# Reshaping a minibinder against a phage protein

Target, a phage protein from Actinomycetota: MTAPLLEQLTAIADQEGLPIAVGLFTDSPAPATYLVATPLSDVFDVFADNRPGVEIEEVRLAVFTTGNYLTTRDRLTRGLLDADLTVTARRYVGFEADTGYHHYAIDVASHHQY

Starting binder, 69 residues: QRERERERRRLEREQRRIARLGRRAIRKMEGKNPFLARQVRHALDDLLSQPPSAHIVAFFARNFERVLQ

Predicted complex (target, then binder):
């Protein structure tokens, strides 16, 4: 039995010393680097023989940093892969000039077999 | 099937309602806590970037309502 994806992501962020919140990051003042985890819609595989296939959980990790977002991206990607999670997408979202934060997104999936 | 289509349309209407809640939360916070307003903006963008589902709509509803309290 594997832990829920959000719990695994929280543990990975804690190991990397990266503050994380689910849904909304409300701590003040904001850290130089922080993460927001948002669940995405569940995905369910097409059944080939009328049996359930693979259940997939997917979560978006938003990275906000005033520093080098590529460094944080790479640290998180390594931790995710070491935990046998799938990175389904990575994208730079934008720079927030009024606050100085880069916004980067990593979509992460895990699957459970029946 | 017509039942599945009605459910999809219901969830789409609910997503639009929750999006309006998000926009209201942004306006409430803009002058008071611009950081939180931006966080709500990001959450709203995430809601709108995916097809509606019951648990996603409920998740965002709870977050936006918390800001409005």
């Amino acid at each position: 039995m594997t832990a829920p994806l959000l719990e695994q992501l929280t543990a990975i962020a804690d190991q990397e010393g990266l503050p994380i919140a689910v849904g909304l990051f409300t701590d003040s003042p904001a850290p130089a680097t922080y993460l927001v985890a948002t669940p995405l819609s569940d995905v369910f595989d097409v059944f080939a023989d009328n049996r359930p296939g693979v259940e997939i959980e997917e979560v978006r990790l938003a990275v906000f940093t005033t520093g080098n977002y590529l460094t944080t991206r790479d640290r998180l990607t390594r931790g995710l892969l070491d935990a046998d999670l799938t990175v389904t997408a990575r994208r730079y979202v934008g720079f927030e000039a009024d606050t100085g934060y880069h916004h980067y997104a990593i979509d992460v999936a895990s699957h459970h077999q029946y | 099937q017509r039942e599945r289509e009605r459910e999809r349309r219901r969830l789409e209407r609910e997503q639009r309602r929750i999006a309006r809640l998000g926009r209201r939360a942004i306006r409430k916070m803009e002058g008071k806590n611009p950081f939180l307003a931006r966080q709500v903006r990001h959450a709203l963008d995430d809601l709108l970037s995916q097809p509606p589902s019951a648990h996603i709509v409920a998740f965002f509803a709870r977050n936006f309502e918390r800001v409005l309290q």

The site lies on the target's strands, including Tyr34, Val36 to Asp42, Arg60, Phe64 and Glu96, and on loops around Leu24 and Thr99. The binder meets it with its second and third helices and the loop between them.

All structures and binding outcomes here come from computation, not experiment. Each variant is built on, and compared with, the best design so far, called the incumbent.

## 1. F59Y

The binder's Phe59, in helix 3, rests against the target's Val22, Gly23 and Pro39. I'd call F59Y a large loss for predicted binding. No reliable pose emerges, so new contacts cannot be read. The added hydroxyl may fit poorly into this nonpolar patch as the binder currently sits.

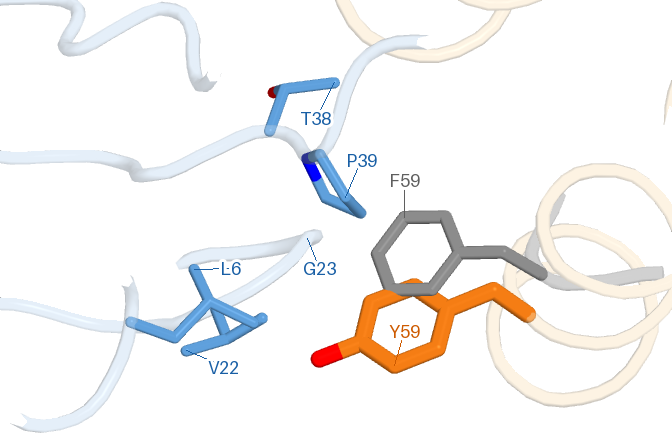
F59Y near the target's Val22, Gly23 and Pro39, with the old side chain gray, the new one orange and target residues blue. The close-ups each come from a single predicted structure, whose polar contacts are dashed; only those that persist from model to model count as bonds in the text.

## 2. R38A

The binder's Arg38, in helix 2, forms salt bridges with the target's Glu96 and Asp98. R38A is probably a neutral change for predicted binding, and the incumbent stays. Alanine only grazes the target's Glu96 and Thr99. The bridges seem dispensable, perhaps because water competes well for exposed charges.

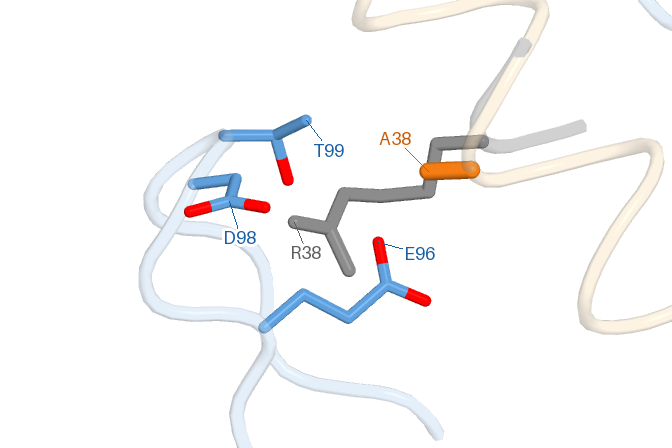
R38A beside the target's Glu96, Asp98 and Thr99.

## 3. R38A/F60H

The same arginine is replaced along with the binder's Phe60, which lies against the target's Thr38. Consider R38A/F60H, which is predicted to improve binding and becomes the incumbent.

Both new side chains make little contact. Elsewhere, the binder's Pro34 settles against the target's Asp98 and Thr99, and its His42 hydrogen-bonds to the target's His103. Since R38A alone was neutral, F60H probably makes the difference, at least alongside Ala38. A smaller, more polar ring may let the binder seat better.

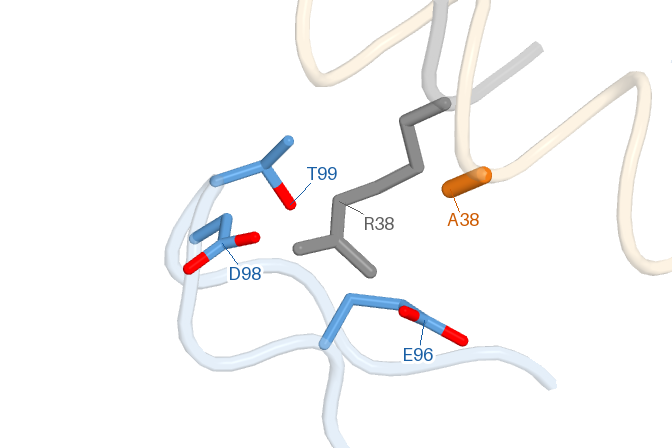
R38A beside the target's Glu96, Asp98 and Thr99.

## 4. N63L

The binder's Asn63, in helix 3, touches the target's Leu24. If the binder takes on N63L, its predicted engagement is impaired. Leucine reaches both Gly23 and Leu24 of the target, but the binder's His42 leaves the target's Phe64, and its His55 loses a hydrogen bond to the target's Asp42. Better local packing may come at the cost of fit elsewhere.

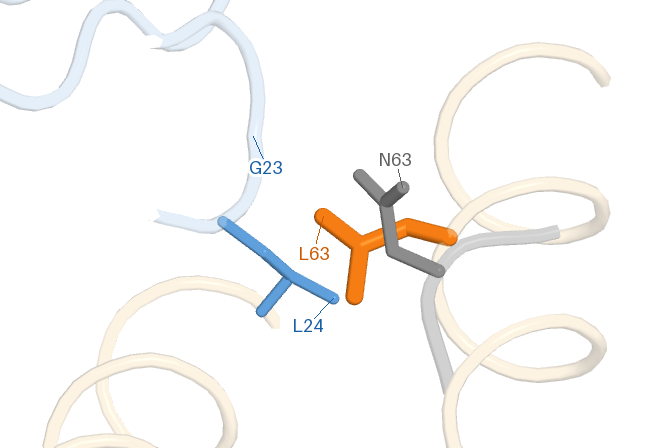
N63L beside the target's Gly23 and Leu24.

## 5. F59Y

The binder's Phe59 still contacts the target's Val22, Gly23 and Pro39, now with Ala38 and His60 in the binder. F59Y is predicted to bind far more loosely than the incumbent. Again there is no trustworthy pose, so those two substitutions evidently do not suffice to accommodate tyrosine.

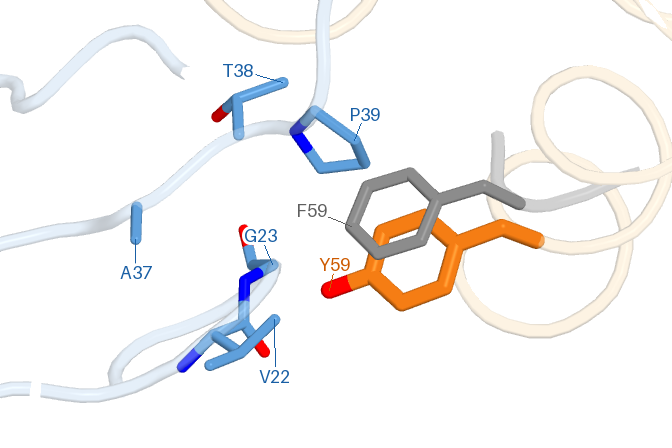
F59Y near the target's Val22, Gly23 and Pro39.

## 6. H55S

The binder's His55, in helix 3, hydrogen-bonds to the target's Asp42. In the H55S variant, the modelled hold on the target is about the same, and the incumbent keeps histidine. Serine makes the same bond, suggesting that a donor is enough and the ring adds little.

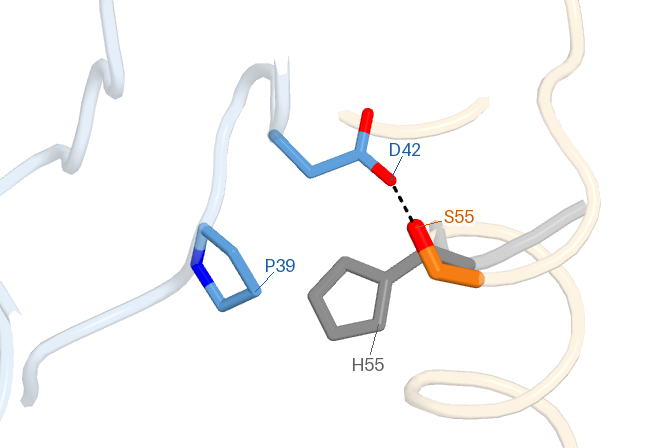
H55S beside the target's Pro39 and Asp42.

## 7. A38G/D46Y

In the binder's helix 2, Ala38 brushes the target's Glu96, while Asp46 pairs with the target's Arg60. I'd call A38G/D46Y a heavy loss in predicted affinity. Glycine makes no lasting contact, and tyrosine trades the salt bridge for packing against the target's Leu40 and Arg60. Glycine may loosen the helix, or tyrosine may be too bulky; this pair cannot tell us which.

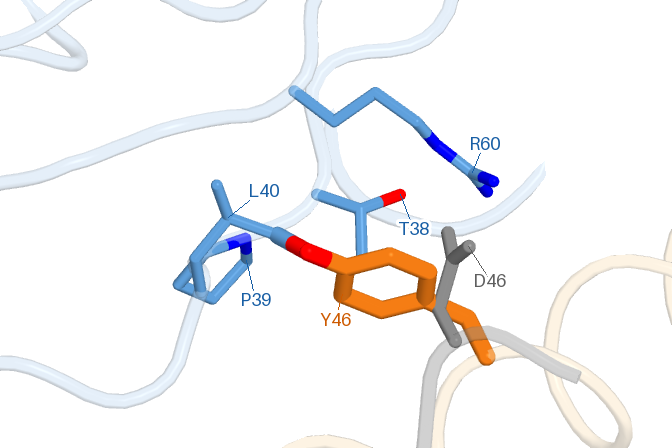
D46Y among the target's Thr38, Pro39, Leu40 and Arg60.

## 8. L36I/Q39M

The binder's Leu36 skims the target's Leu24 to Thr26. Its Gln39 hydrogen-bonds to the backbone of the target's Phe25 and packs against that residue and Phe64. L36I/Q39M is probably a much worse binder, by prediction, and yields no dependable pose. Methionine cannot replace glutamine's hydrogen bond, and β-branched isoleucine suits a helix less well than leucine. Either could contribute.

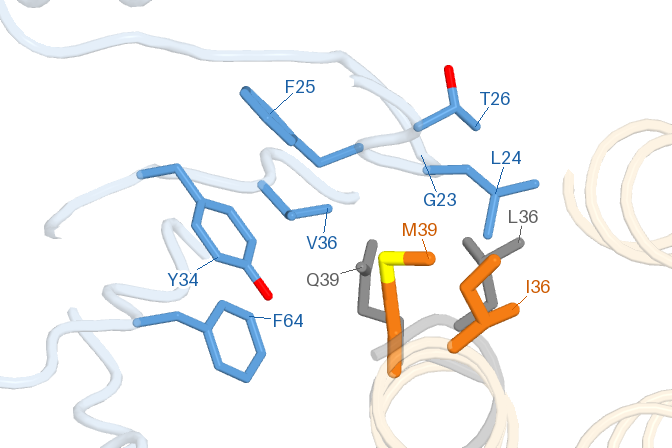
L36I/Q39M laid onto the earlier design's pose, near the target's Leu24, Phe25, Thr26 and Phe64.

## 9. R41E

The binder's Arg41, in helix 2, forms a salt bridge with the target's Glu96. Consider R41E, which is expected to weaken binding. Glutamate finds no stable partner, and the binder's Pro34 comes away from the target's Asp98 and Thr99. A negative charge likely suits this acidic region poorly.

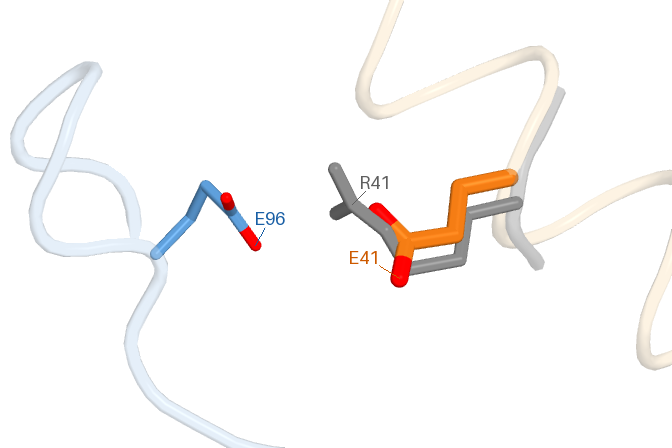
R41E near the target's Glu96.

## 10. R41Q/D46R

The binder's Arg41 and Asp46 pair with the target's Glu96 and Arg60, respectively. If the binder takes on R41Q/D46R, its predicted engagement falls sharply. Glutamine holds no steady contact. The new arginine packs against the target's Thr38 and Arg60, bringing positive charge close to both Arg60 and Arg91. Repulsion and the lost bridges are plausible causes, though their shares are unknown.

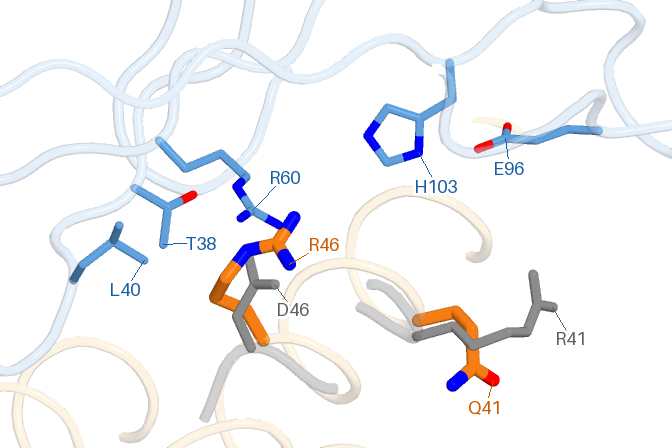
R41Q/D46R near the target's Thr38, Arg60 and Glu96.

## 11. Q39T/Q50M

The binder's Gln39 bonds to the backbone of the target's Phe25, and its loop residue Gln50 to that of the target's Leu40. Q39T/Q50M is predicted to be much looser than the incumbent. Threonine keeps the Phe25 bond but packs on the target's Tyr34 in place of Phe64. Methionine gives up the Leu40 bond and moves to the target's Thr38 and Arg60. Keeping the Phe25 bond is apparently not enough, but neither substitution can be blamed alone.

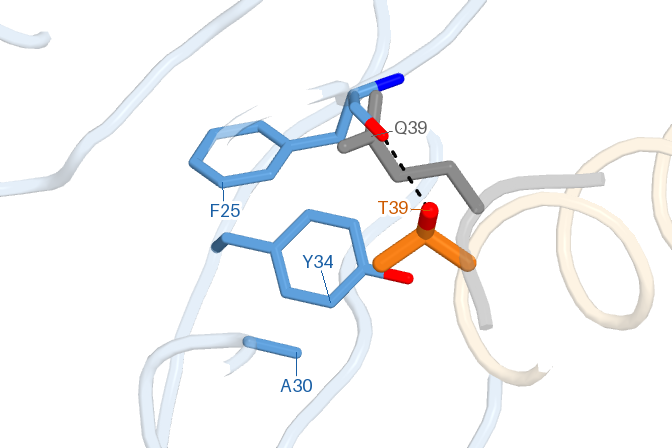
Q39T near the target's Phe25, Ala30 and Tyr34, with the old binder laid onto the new pose.

## 12. D46A

The binder's Asp46 forms a salt bridge with the target's Arg60. In the D46A variant, the computed hold on the target is stronger, making it the new incumbent.

Alanine packs against the target's Thr38. The binder's His42 shifts its hydrogen bonding from the target's Glu96 and His103 to Thr38, while its Gln39 reaches the target's Val36. A small, helix-favoring residue probably lets helix 2 nestle against the strands. That would also fit the poor results of the pairs containing tyrosine or arginine here.

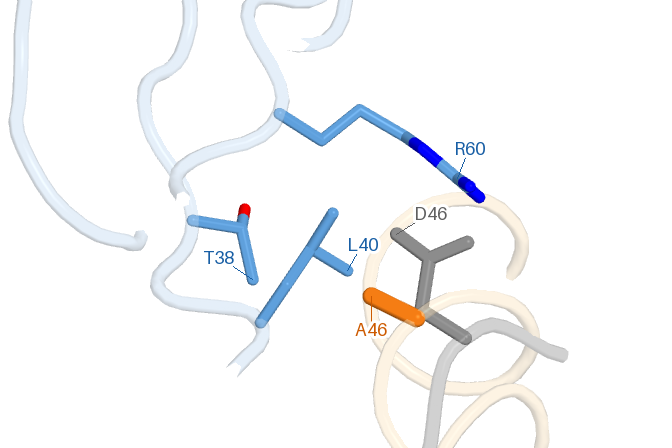
D46A beside the target's Thr38, Leu40 and Arg60.

## 13. H42R

The binder's His42 now hydrogen-bonds to the target's Thr38 and packs against it, Arg60, Ala62 and His103. I'd call H42R a major setback for predicted binding. Arginine abandons those contacts for the target's Phe64 and a salt bridge with Glu96. The new ion pair apparently cannot replace the snug fit of a compact ring.

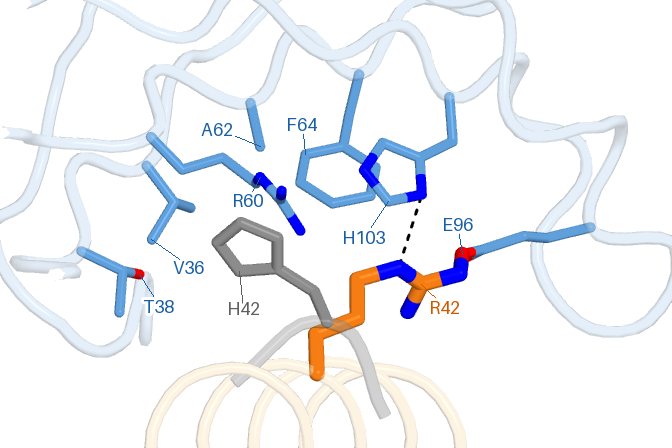
H42R among the target's Thr38, Arg60, Ala62, Phe64, Glu96 and His103.

## 14. H60Y

The binder's His60 lightly touches the target's Thr38 and Pro39. H60Y is probably a far weaker binder, according to the prediction. Tyrosine packs on the target's Thr38 and bonds to the backbone of Pro39, but the binder's Ala46 loses its contact with Thr38. A larger ring may prop helix 2 away, consistent with histidine also being preferred to phenylalanine.

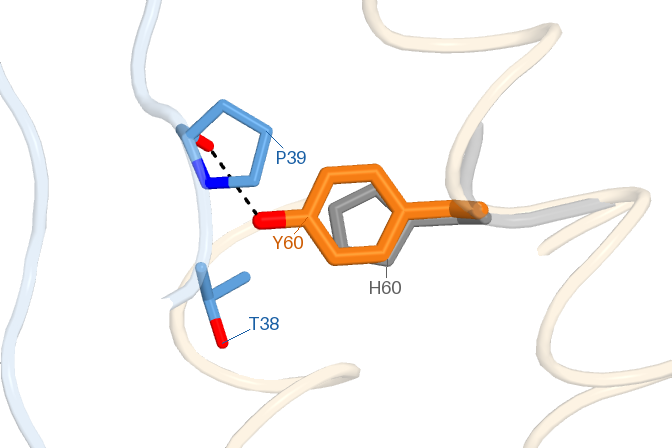
H60Y beside the target's Thr38 and Pro39.

## 15. F35V

The binder's Phe35, in helix 2, sits among the target's Ala30, Tyr34, Thr99 and Tyr101. Consider F35V, which is predicted to weaken binding greatly. Of these partners, valine keeps only Thr99. It is likely too short to fill this partly aromatic pocket.

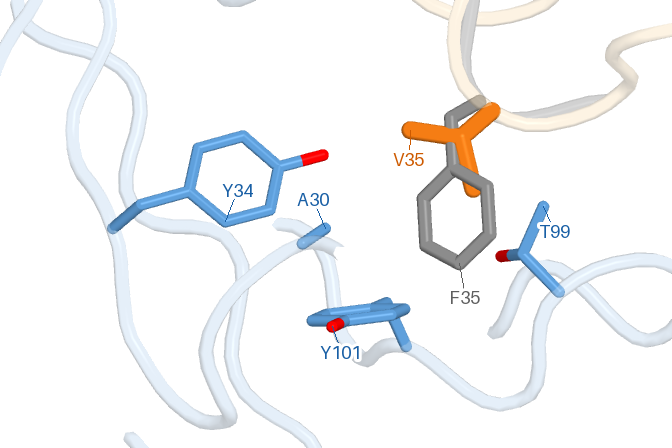
F35V among the target's Ala30, Tyr34, Thr99 and Tyr101.

## 16. F59Y/N63L

The binder's Phe59 contacts the target's Val22, Gly23 and Pro39, and its Asn63, one helical turn away, touches the target's Leu24. If the binder takes on F59Y/N63L, its predicted engagement is enhanced, and this variant becomes the incumbent.

Tyrosine packs only on the target's Pro39, while leucine covers Gly23 and Leu24. The binder's His42 gains the target's Val36, and its His55 bonds to the target's Asp42. Each substitution was unfavorable alone, so the two may complement each other, with leucine covering the Gly23 contact that tyrosine gives up. However, the single substitutions preceded D46A, which may also matter.

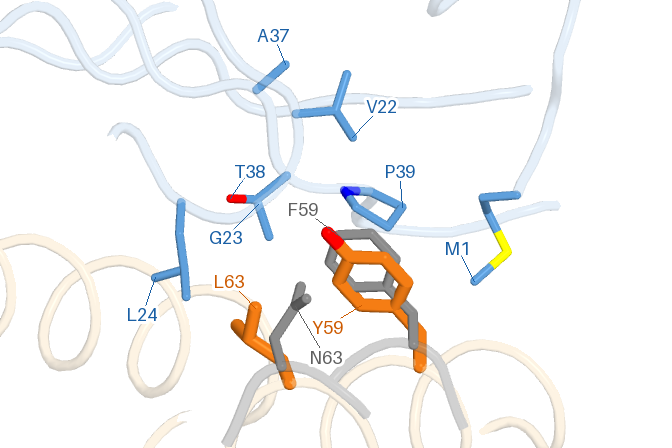
F59Y/N63L near the target's Val22, Gly23, Leu24 and Pro39.

## What this target wants

The best design carries R38A/D46A/F59Y/F60H/N63L. It has a confidently modelled interface and is predicted to bind far better than the starting design.

Final binder: QRERERERRRLEREQRRIARLGRRAIRKMEGKNPFLAAQVRHALDALLSQPPSAHIVAYHARLFERVLQ

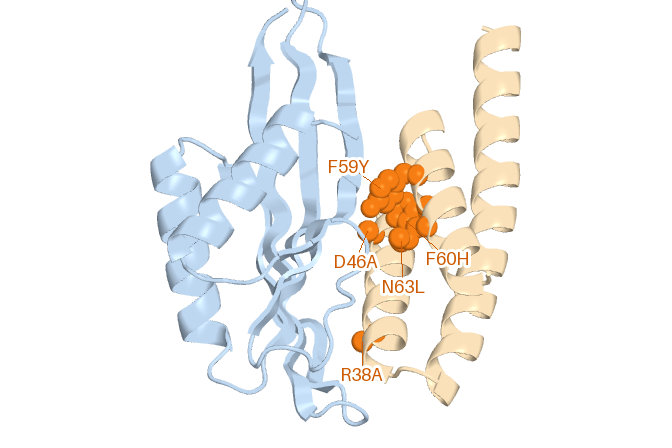
The final complex, with the target pale blue, the binder pale orange and side chains that differ from the start as orange spheres.

On the binder's helix 2, the predictions favor a large aromatic at 35, histidine at 42 against the strands, and small alanine at 46. Alanine also suffices at 38. Glutamine at 39 is worth keeping for its backbone bond and packing, though it was only replaced in pairs. Charges match the surface, with Arg41 facing the target's Glu96 and the unvaried Asp45 facing the target's Arg60 and Arg91.

On helix 3, they favor compact histidine at 60 and tyrosine at 59 together with leucine at 63. Either histidine or serine serves as a donor at 55, while the unvaried Ile56 and Val67 add nonpolar packing.

The predictions argue against shrinking binder position 35, an acid at 41, arginine at 42, larger rings at 60 and, less certainly, bulky residues at 46. Overall, close fit appears to matter more than added salt bridges, and neighboring substitutions are worth judging together.